# Nanobody substitutions on a PAAR protein surface

How can one small binding surface satisfy a patch that is greasy in one place and charged in the next? This site offers an exposed phenylalanine and a methionine, which favor nonpolar or aromatic partners. Close by lie a lysine, an arginine and an aspartate, which favor polar or charged ones, as well as stretches of open backbone that can take hydrogen bonds. A binder has to match each side chain to its own small neighborhood.

The target is a PAAR motif protein, possibly one domain of it; such proteins are known for capping the spike of bacterial type VI secretion systems. The binder is a nanobody, numbered here sequentially along the chain rather than by an antibody scheme.

Target sequence: MGQPAAKQGDKIVGVDIHIVMVPTPAGEVPTPLPHPFAGTIDGGLSSNVKINGKPAATVSSTATNSPKHIPTPPGTRFQKQPTDKATIQMGSFTVKINGKQAARMGDVAMTCNDPTDAPMGTVVTVGAPTVMIG

Starting nanobody sequence: QVQLVESGGRLVQTGGSLRLSCAASGDTFRIKVMGWFRQAPGKEREFVAAISWFNGGPYYADSVAGRFTISRDNAKNTVALQMNSLKPEDTAIYYCAASLGYPDYDDFDYWGQGTQVTVSS

Modelled complex:
């Protein structure tokens, strides 16, 4: 049972944990809070293989979160500025594009998180599936 | 630091079903991917299925897609392979594997001893 191949314009979605600073009468308290990530795959794409006319995504392809994270209330600022980036971490075991695993719907992506990036992202393809990868 | 123990391999008839299980023990908190490979006599070991530990996303070789299902039991650090519609070409030693990283193909860090599956015609 295969999954739709991923390409430029597809999404990486997840929930990031970032530490925000919460004001109190005694000072700011660092507080880990959830931040929805919804990024568009826009980098590290194949130069020569296309899916539905769009460059194919692989392991190491990147996505940009848009809109950028803002501190989840009651936080007023981030302890560490989020990078707002995701990177596809694992793809097909049977199909490679230019020496890298082809990415597909459901594949794991690293997203920006505190204290360090974490595999909280999932690739979600958009539009009608035309190429299926196992 | 991680030990993998497969079970469930046996002789079955063509068209039959079989469930393999793999239990992980030791330093299991760092496992990111578990999977199954198989090796028939005179052939190279080949990928069968894998599952991402964090999001449960499964991966299958084309030859088993639609017939085999990989799953995990969160409570017991186990992974299972449900094998349906078995064919003689599924005959092999099946190996469980675990990785502390995100493997490219067969570069898993830990391997079990294998369990024999034989599918008779």
């Amino acid at each position: 049972m295969g999954q739709p191949a991923a390409k430029q314009g597809d999404k990486i979605v997840g929930v990031d944990i970032h530490i925000v600073m919460v004001p109190t009468p005694a000072g700011e308290v660092p507080t880990p809070l959830p931040h929805p990530f919804a990024g568009t795959i826009d980098g590290g794409l194949s130069s020569n293989v296309k899916i539905n006319g769009k460059p194919a995504a692989t392991v190491s392809s990147t996505a940009t979160n848009s809109p950028k994270h803002i501190p989840t209330p009651p936080g007023t600022r981030f302890q560490k500025q989020p990078t707002d980036k995701a990177t596809i971490q694992m793809g097909s075991f049977t199909v490679k594009i230019n020496g890298k695993q082809a990415a597909r719907m459901g594949d794991v992506a690293m997203t920006c998180n505190d204290p360090t990036d974490a595999p909280m992202g999932t690739v979600v393809t958009v539009g009608a599936p035309t190429v299926m990868i196992g | 630091q991680v030990q993998l123990v497969e079970s469930g391999g046996r002789l079955v008839q063509t068209g039959g079903s079989l469930r393999l299980s793999c239990a992980a023990s030791g330093d299991t908190f760092r496992i990111k991917v578990m999977g199954w490979f198989r090796q028939a006599p005179g052939k190279e070991r080949e990928f069968v299925a894998a599952i991402s530990w964090f999001n449960g996303g499964p991966y299958y070789a084309d030859s088993v897609a639609g017939r085999f299902t990989i799953s995990r039991d969160n409570a017991k650090n186990t992974v299972a392979l449900q094998m349906n519609s078995l064919k003689p070409e599924d005959t092999a030693i099946y190996y469980c594997a675990a990785s502390l990283g995100y493997p490219d193909y067969d570069d898993f860090d830990y391997w079990g001893q294998g369990t024999q599956v034989t599918v008779s015609s």

All structures and outcomes here are computed, not measured, and whether any of these designs really binds is unknown. Each mutant is compared with the parent sequence, the best design so far, and replaces it only if it is predicted to be better.

In the starting model, the nanobody's F47, A50, Y59, P103, Y105 and F108 all gather around the target's F93. V33, Y59 and Y102 reach the target's M90, and D104 pairs with the target's K96.

## Y59L

Q: Y59, in CDR2, packs on the target's M90, G91, F93, R104 and D107, and also hydrogen-bonds to D107. What happens when a substitution puts leucine there, greasy but with neither ring nor hydroxyl?

A: The mutant comes out far behind in the prediction, and the parent sequence stays. The model no longer settles on a trustworthy placement, so there are no new contacts to read. A likely reason is that leucine cannot replace the tyrosine's hydrogen bond to D107.

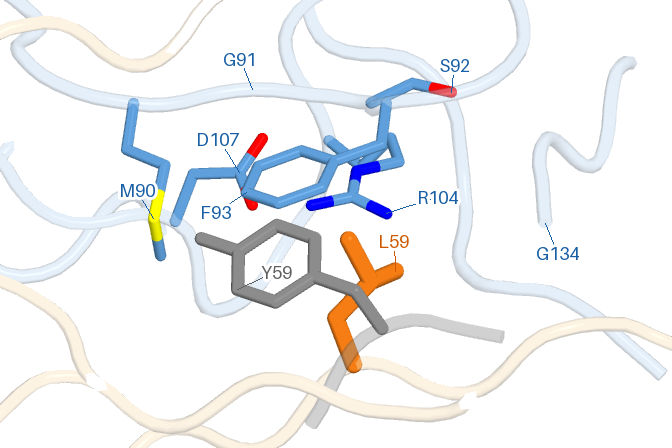
Close-up of Y59L with the old side chain in gray, the new one in orange and the target's residues in blue, including M90, F93, R104 and D107. Only one of the repeated predictions is pictured each time, with dashes for its possible hydrogen bonds; the text follows the consensus of the predictions, so the two can differ.

## Y105W

Q: Y105, in CDR3, packs on the target's F93. Does a larger aromatic side chain, tryptophan, suit the same spot?

A: This substitution is predicted to be strongly deleterious, and the parent sequence is kept. The binding pose is lost, leaving no contacts to explain the result. Tryptophan's extra bulk may be the problem, since it is still aromatic.

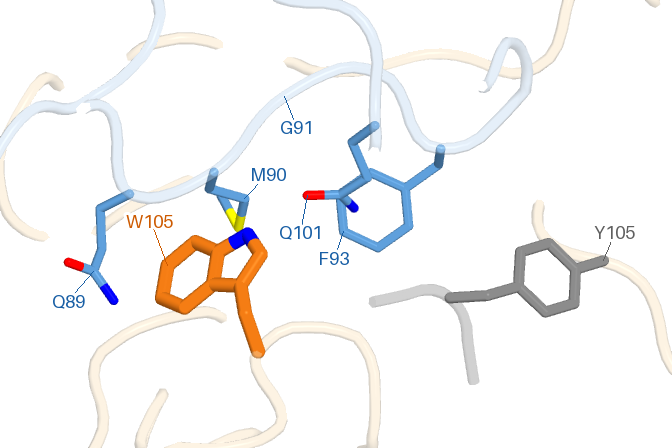
Close-up of Y105W, laid onto the earlier design's pose, with the target's Q89, M90, F93 and Q101.

## D104S and Y105R

Q: Two neighbors in CDR3 change together. D104 forms a salt bridge with the target's K96, and its backbone hydrogen-bonds to Q101; Y105 packs on F93. What if they become serine and arginine?

A: The pair is predicted to be neutral, so the parent sequence does not change. S104 now rests against the target's Q101, R105 places a positive charge near the positive K96, and the nanobody's Y102 gains contact with P119. Losing the salt bridge might be expected to cost something, but the two substitutions cannot be separated here.

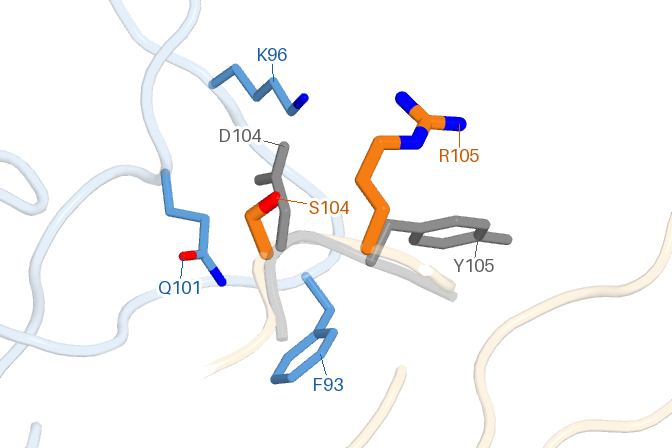
Close-up of D104S and Y105R with the target's F93, K96 and Q101.

## N55D

Q: N55, in CDR2, packs on the target's V108. How does the interface respond to aspartate, which is similar in size but negatively charged?

A: The modelled interaction gets much weaker, and the parent sequence stands. No reliable pose remains to show where D55 would go. The target's own D107 sits next to V108 in its chain, so an added negative charge is plausibly unwelcome here.

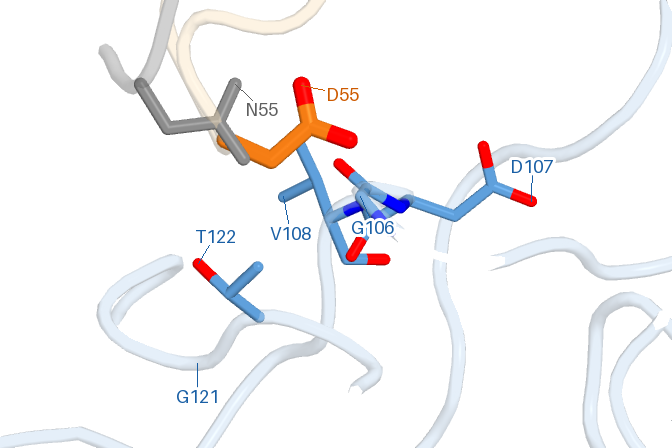
Close-up of N55D, laid onto the earlier design's pose, with the target's G106, D107 and V108.

## F54W

Q: F54, also in CDR2, packs on the target's P119. Does tryptophan, with its wider ring system, make a better partner for that proline?

A: The mutant falls far behind the parent sequence in the prediction and is not carried forward. Its placement is too uncertain to yield contacts. Size is a reasonable suspect, because the aromatic character is kept while the side chain grows.

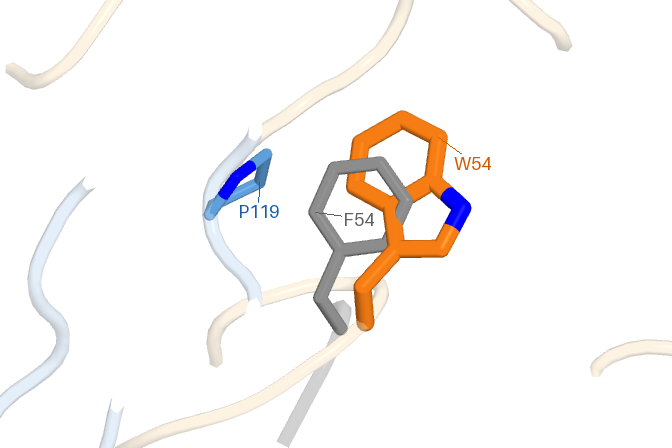
Close-up of F54W with the target's P119.

## D104L

Q: D104 is tested alone this time, still with its salt bridge to the target's K96 and its backbone hydrogen bond to Q101. What does a leucine substitution do?

A: It is predicted to be highly deleterious, and the parent sequence remains. The model gives no dependable pose. Leucine brings a greasy side chain to a place lined by the polar Q101 and the charged K96, which probably suits it poorly.

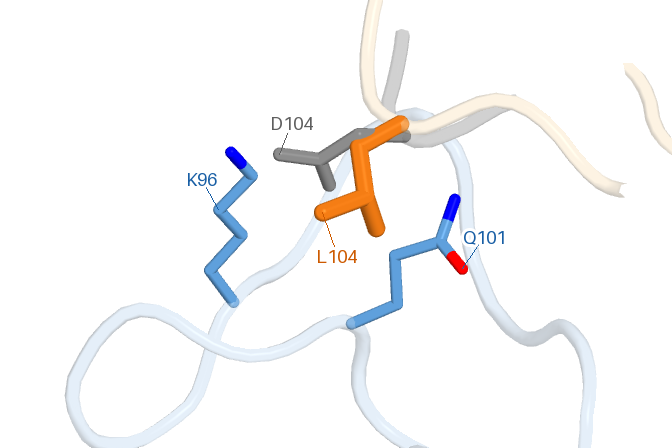
Close-up of D104L, laid onto the earlier design's pose, with the target's K96 and Q101.

## Y102P

Q: Y102, in CDR3, lies against the target's Q89 and M90. Can the compact, rigid proline take its place?

A: In the prediction this mutant comes out far behind, so the parent sequence is retained. Without a settled pose, the cause stays open. The simplest inference is that proline lacks the broad aromatic surface that tyrosine lays on M90.

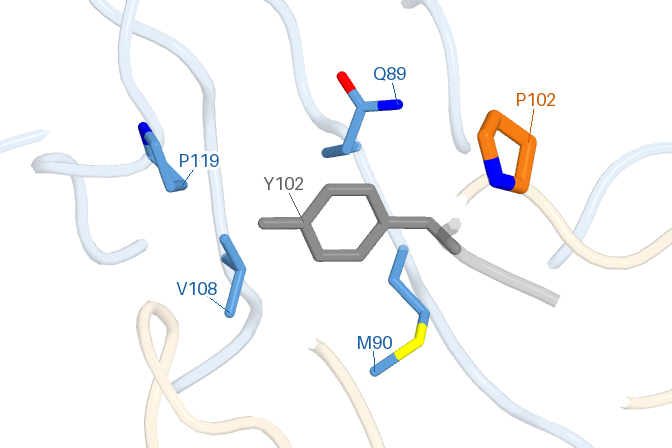
Close-up of Y102P, laid onto the earlier design's pose, with the target's Q89, M90, V108 and P119.

## Y105G

Q: Y105 packs on the target's F93, as several other nanobody residues do. What if glycine removes its side chain altogether?

A: The substitution is predicted to be beneficial, by a plain margin, and Y105G is carried into the parent sequence. G105 keeps only marginal contact with F93, while the neighboring D104 now packs on the target's Q101. Relief of crowding around F93 is one possible reason, though the contacts do not prove it.

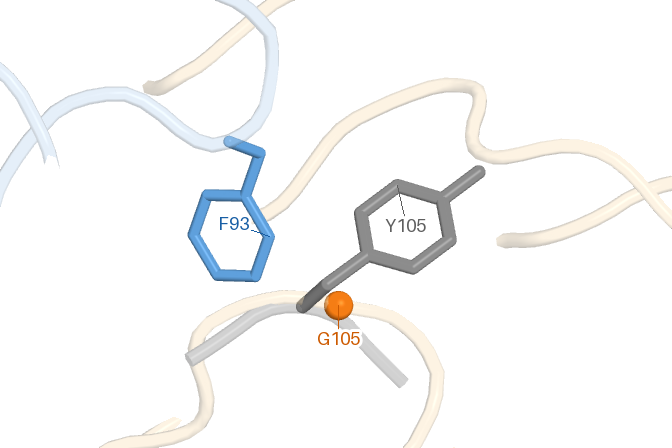
Close-up of Y105G with the target's F93.

## Y59S

Q: In the new parent sequence, Y59 packs on the target's M90, G91, S92, F93, R104 and D107 and hydrogen-bonds to D107. Is serine, which keeps a hydroxyl but has no ring, enough?

A: The modelled interaction gets weaker, clearly though not drastically, and the parent sequence holds. S59 hydrogen-bonds to the target's R104, but the packing is gone, as is the bond to D107. Serine is probably too small to cover the surface that the tyrosine ring covers.

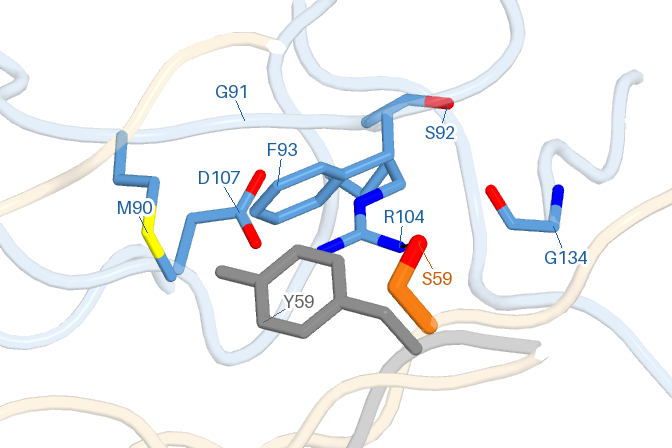
Close-up of Y59S with the target's M90, F93, R104 and D107.

## F54V

Q: F54 packs on the target's P119. What does a smaller, still greasy valine do there?

A: This mutant comes out ahead in the prediction, and F54V joins Y105G in the parent sequence. V54 still packs on P119, so the listed contacts do not explain the gain. A smaller side chain may simply fit this spot more easily.

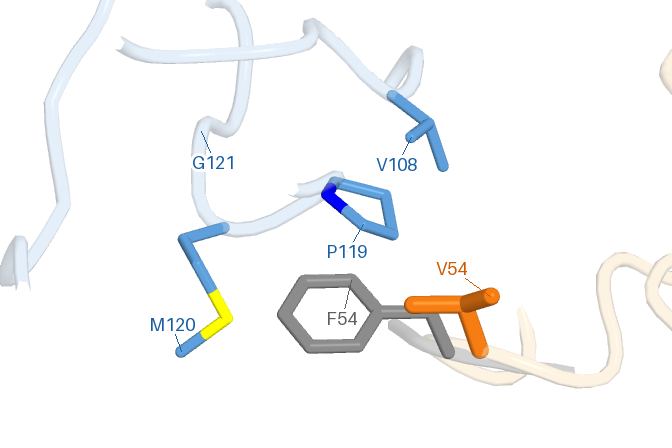
Close-up of F54V with the target's V108, P119, M120 and G121.

## Y59F

Q: Phenylalanine is tyrosine without its hydroxyl. With Y59 packing on six target residues and hydrogen-bonding to D107, how much does that one group matter?

A: A great deal, according to the model: the substitution is predicted to be severely deleterious, and the parent sequence is unchanged. The pose becomes unreliable. Because the ring is kept, the lost hydrogen bond to the target's D107 is the likeliest reason.

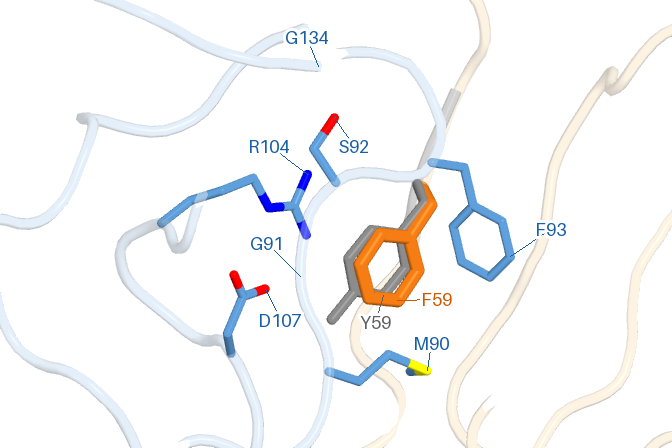
Close-up of Y59F with the target's M90, F93, R104 and D107.

## D104W

Q: In the current parent sequence D104 packs on the target's Q101, and the salt bridge to K96 is no longer listed. Does a large aromatic tryptophan do well here?

A: The prediction puts this mutant far behind, and the parent sequence is kept. No confident contacts can be read from the model. A bulky, mostly nonpolar side chain seems a poor match for polar surroundings.

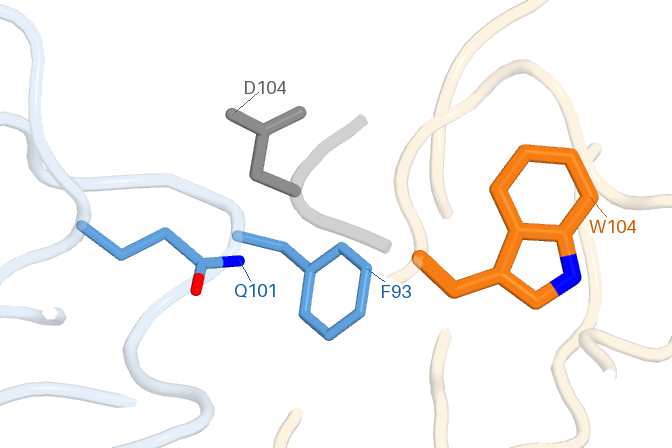
Close-up of D104W, laid onto the earlier design's pose, with the target's F93 and Q101.

## G57N and D104R

Q: Two separate loops change at once. G57, in CDR2, makes no steady contact with the target, and D104, in CDR3, packs on Q101. What do asparagine at 57 and arginine at 104 do together?

A: The modelled interaction gets much stronger, and both substitutions enter the parent sequence. N57 packs on the target's G106 and hydrogen-bonds to its backbone and to the target's R104 and D107. The nanobody's new R104 packs on V59 and Q101 and hydrogen-bonds to the backbone of Q89, while its own backbone bonds to Q101. V54 shifts from P119 to V108. The added polar contacts probably help, but the shares of the two substitutions are unknown.

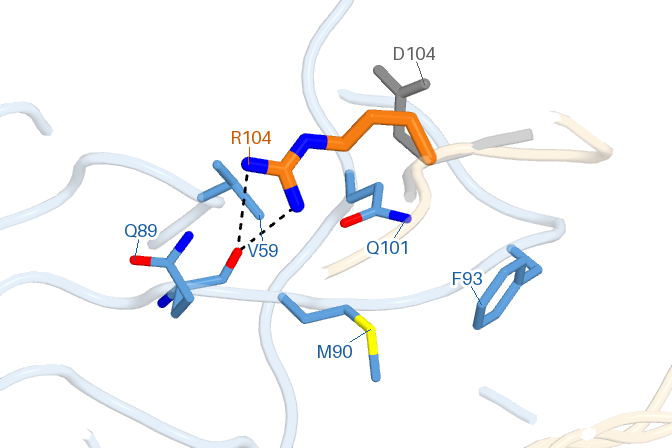
Close-up of D104R with the target's V59, Q89, M90, F93 and Q101.

## Y59I

Q: Y59 still packs on the same six target residues and hydrogen-bonds to D107. Could isoleucine, a branched greasy side chain, hold this place?

A: It comes out far behind in the prediction, and the parent sequence stays. The pose is not dependable. As with the other nonpolar replacements, isoleucine offers nothing to hydrogen-bond with the target's D107.

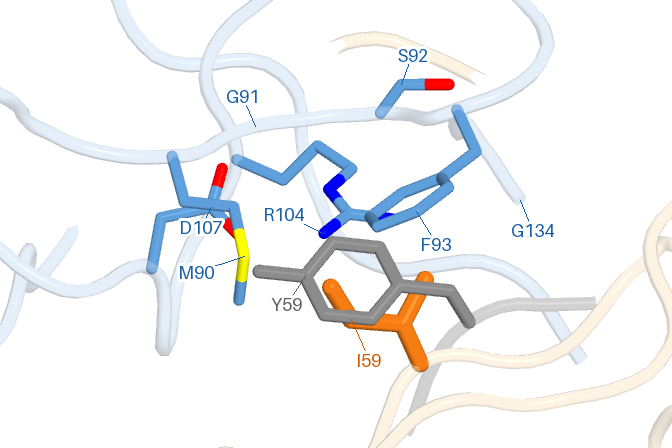
Close-up of Y59I with the target's M90, F93, R104 and D107.

## F108A

Q: F108, in CDR3, packs on the target's F93. What remains if alanine trims it to a stub?

A: The substitution is predicted to be strongly deleterious, so F108 is kept in the parent sequence. The model loses its grip on a single pose. Alanine is probably too small to replace the aromatic surface that F108 offers F93.

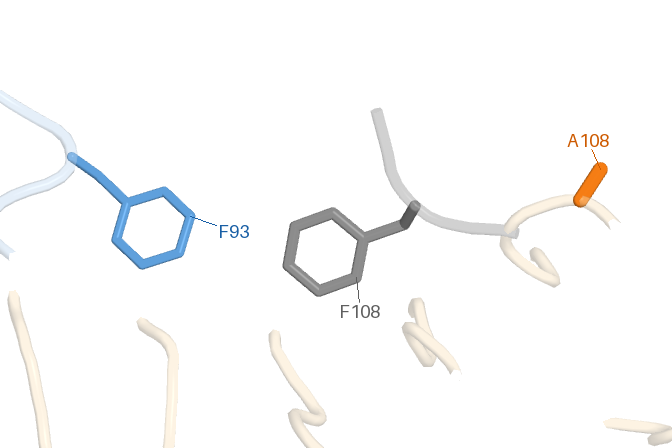
Close-up of F108A, laid onto the earlier design's pose, with the target's F93.

## Y59R

Q: Arginine is long and positively charged. Replacing Y59, can it use the target's D107 without suffering from the target's R104?

A: The mutant is far weaker in the prediction, and the parent sequence stands. R59 does form a salt bridge with D107, hydrogen-bonds to the backbone of G91, and packs on M90 and F93. It also sits close to the target's R104, where like charges repel, which is a likely cost. Elsewhere, Y102 gains P119 and V54 loses V108.

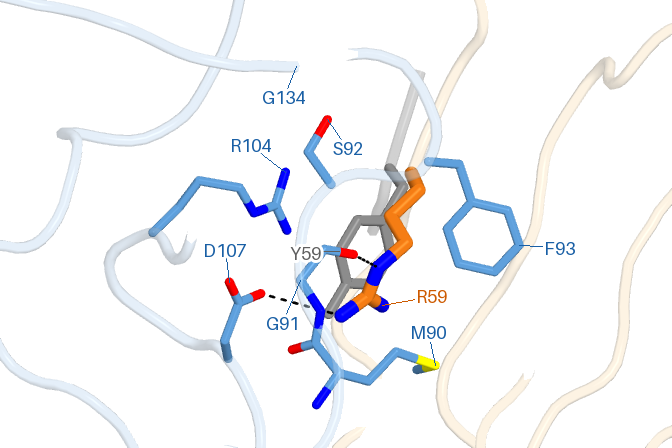
Close-up of Y59R with the target's M90, F93, R104 and D107.

## The final design

The best design overall carries Y105G, F54V, G57N and D104R, and is predicted to be far better than the starting nanobody, with a confident modelled interface.

Final nanobody sequence: QVQLVESGGRLVQTGGSLRLSCAASGDTFRIKVMGWFRQAPGKEREFVAAISWVNGNPYYADSVAGRFTISRDNAKNTVALQMNSLKPEDTAIYYCAASLGYPRGDDFDYWGQGTQVTVSS

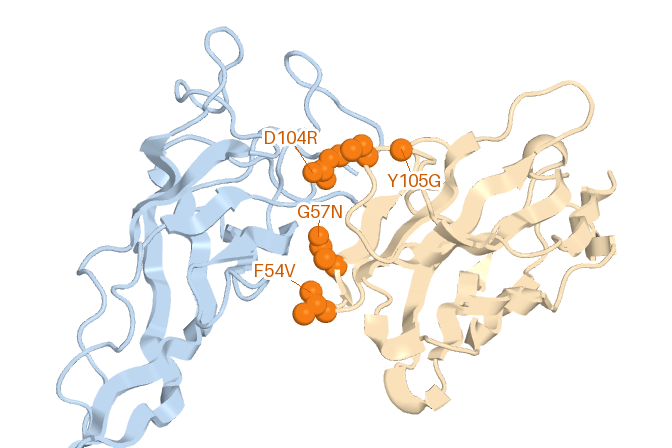
The whole final complex, with the target in pale blue, the nanobody in pale orange and the side chains that differ from the start as orange spheres.

## What does this target want from a binder?

The predictions favor tyrosine at 59 above all. It needs both its ring, for M90 and F93, and its hydroxyl, for D107: phenylalanine, leucine and isoleucine lose the hydroxyl, serine loses the ring, and arginine brings a charge near the target's R104. Every replacement tried there is predicted to be worse.

Around F93 and M90, the predictions favor keeping F108 and Y102, but not filling every gap. At 105, glycine does better than tyrosine, and tryptophan does far worse. At 54, a small greasy valine is favored over phenylalanine, and tryptophan again does badly.

The polar rim wants polar side chains. Position 104 tolerates serine and does well with arginine, though each was tried only alongside another substitution; leucine and tryptophan are best avoided there. Asparagine at 57 looks promising for reaching G106, D107 and the target's R104, with the same doubt about shared credit. At 55, the predictions favor neutral asparagine over negatively charged aspartate.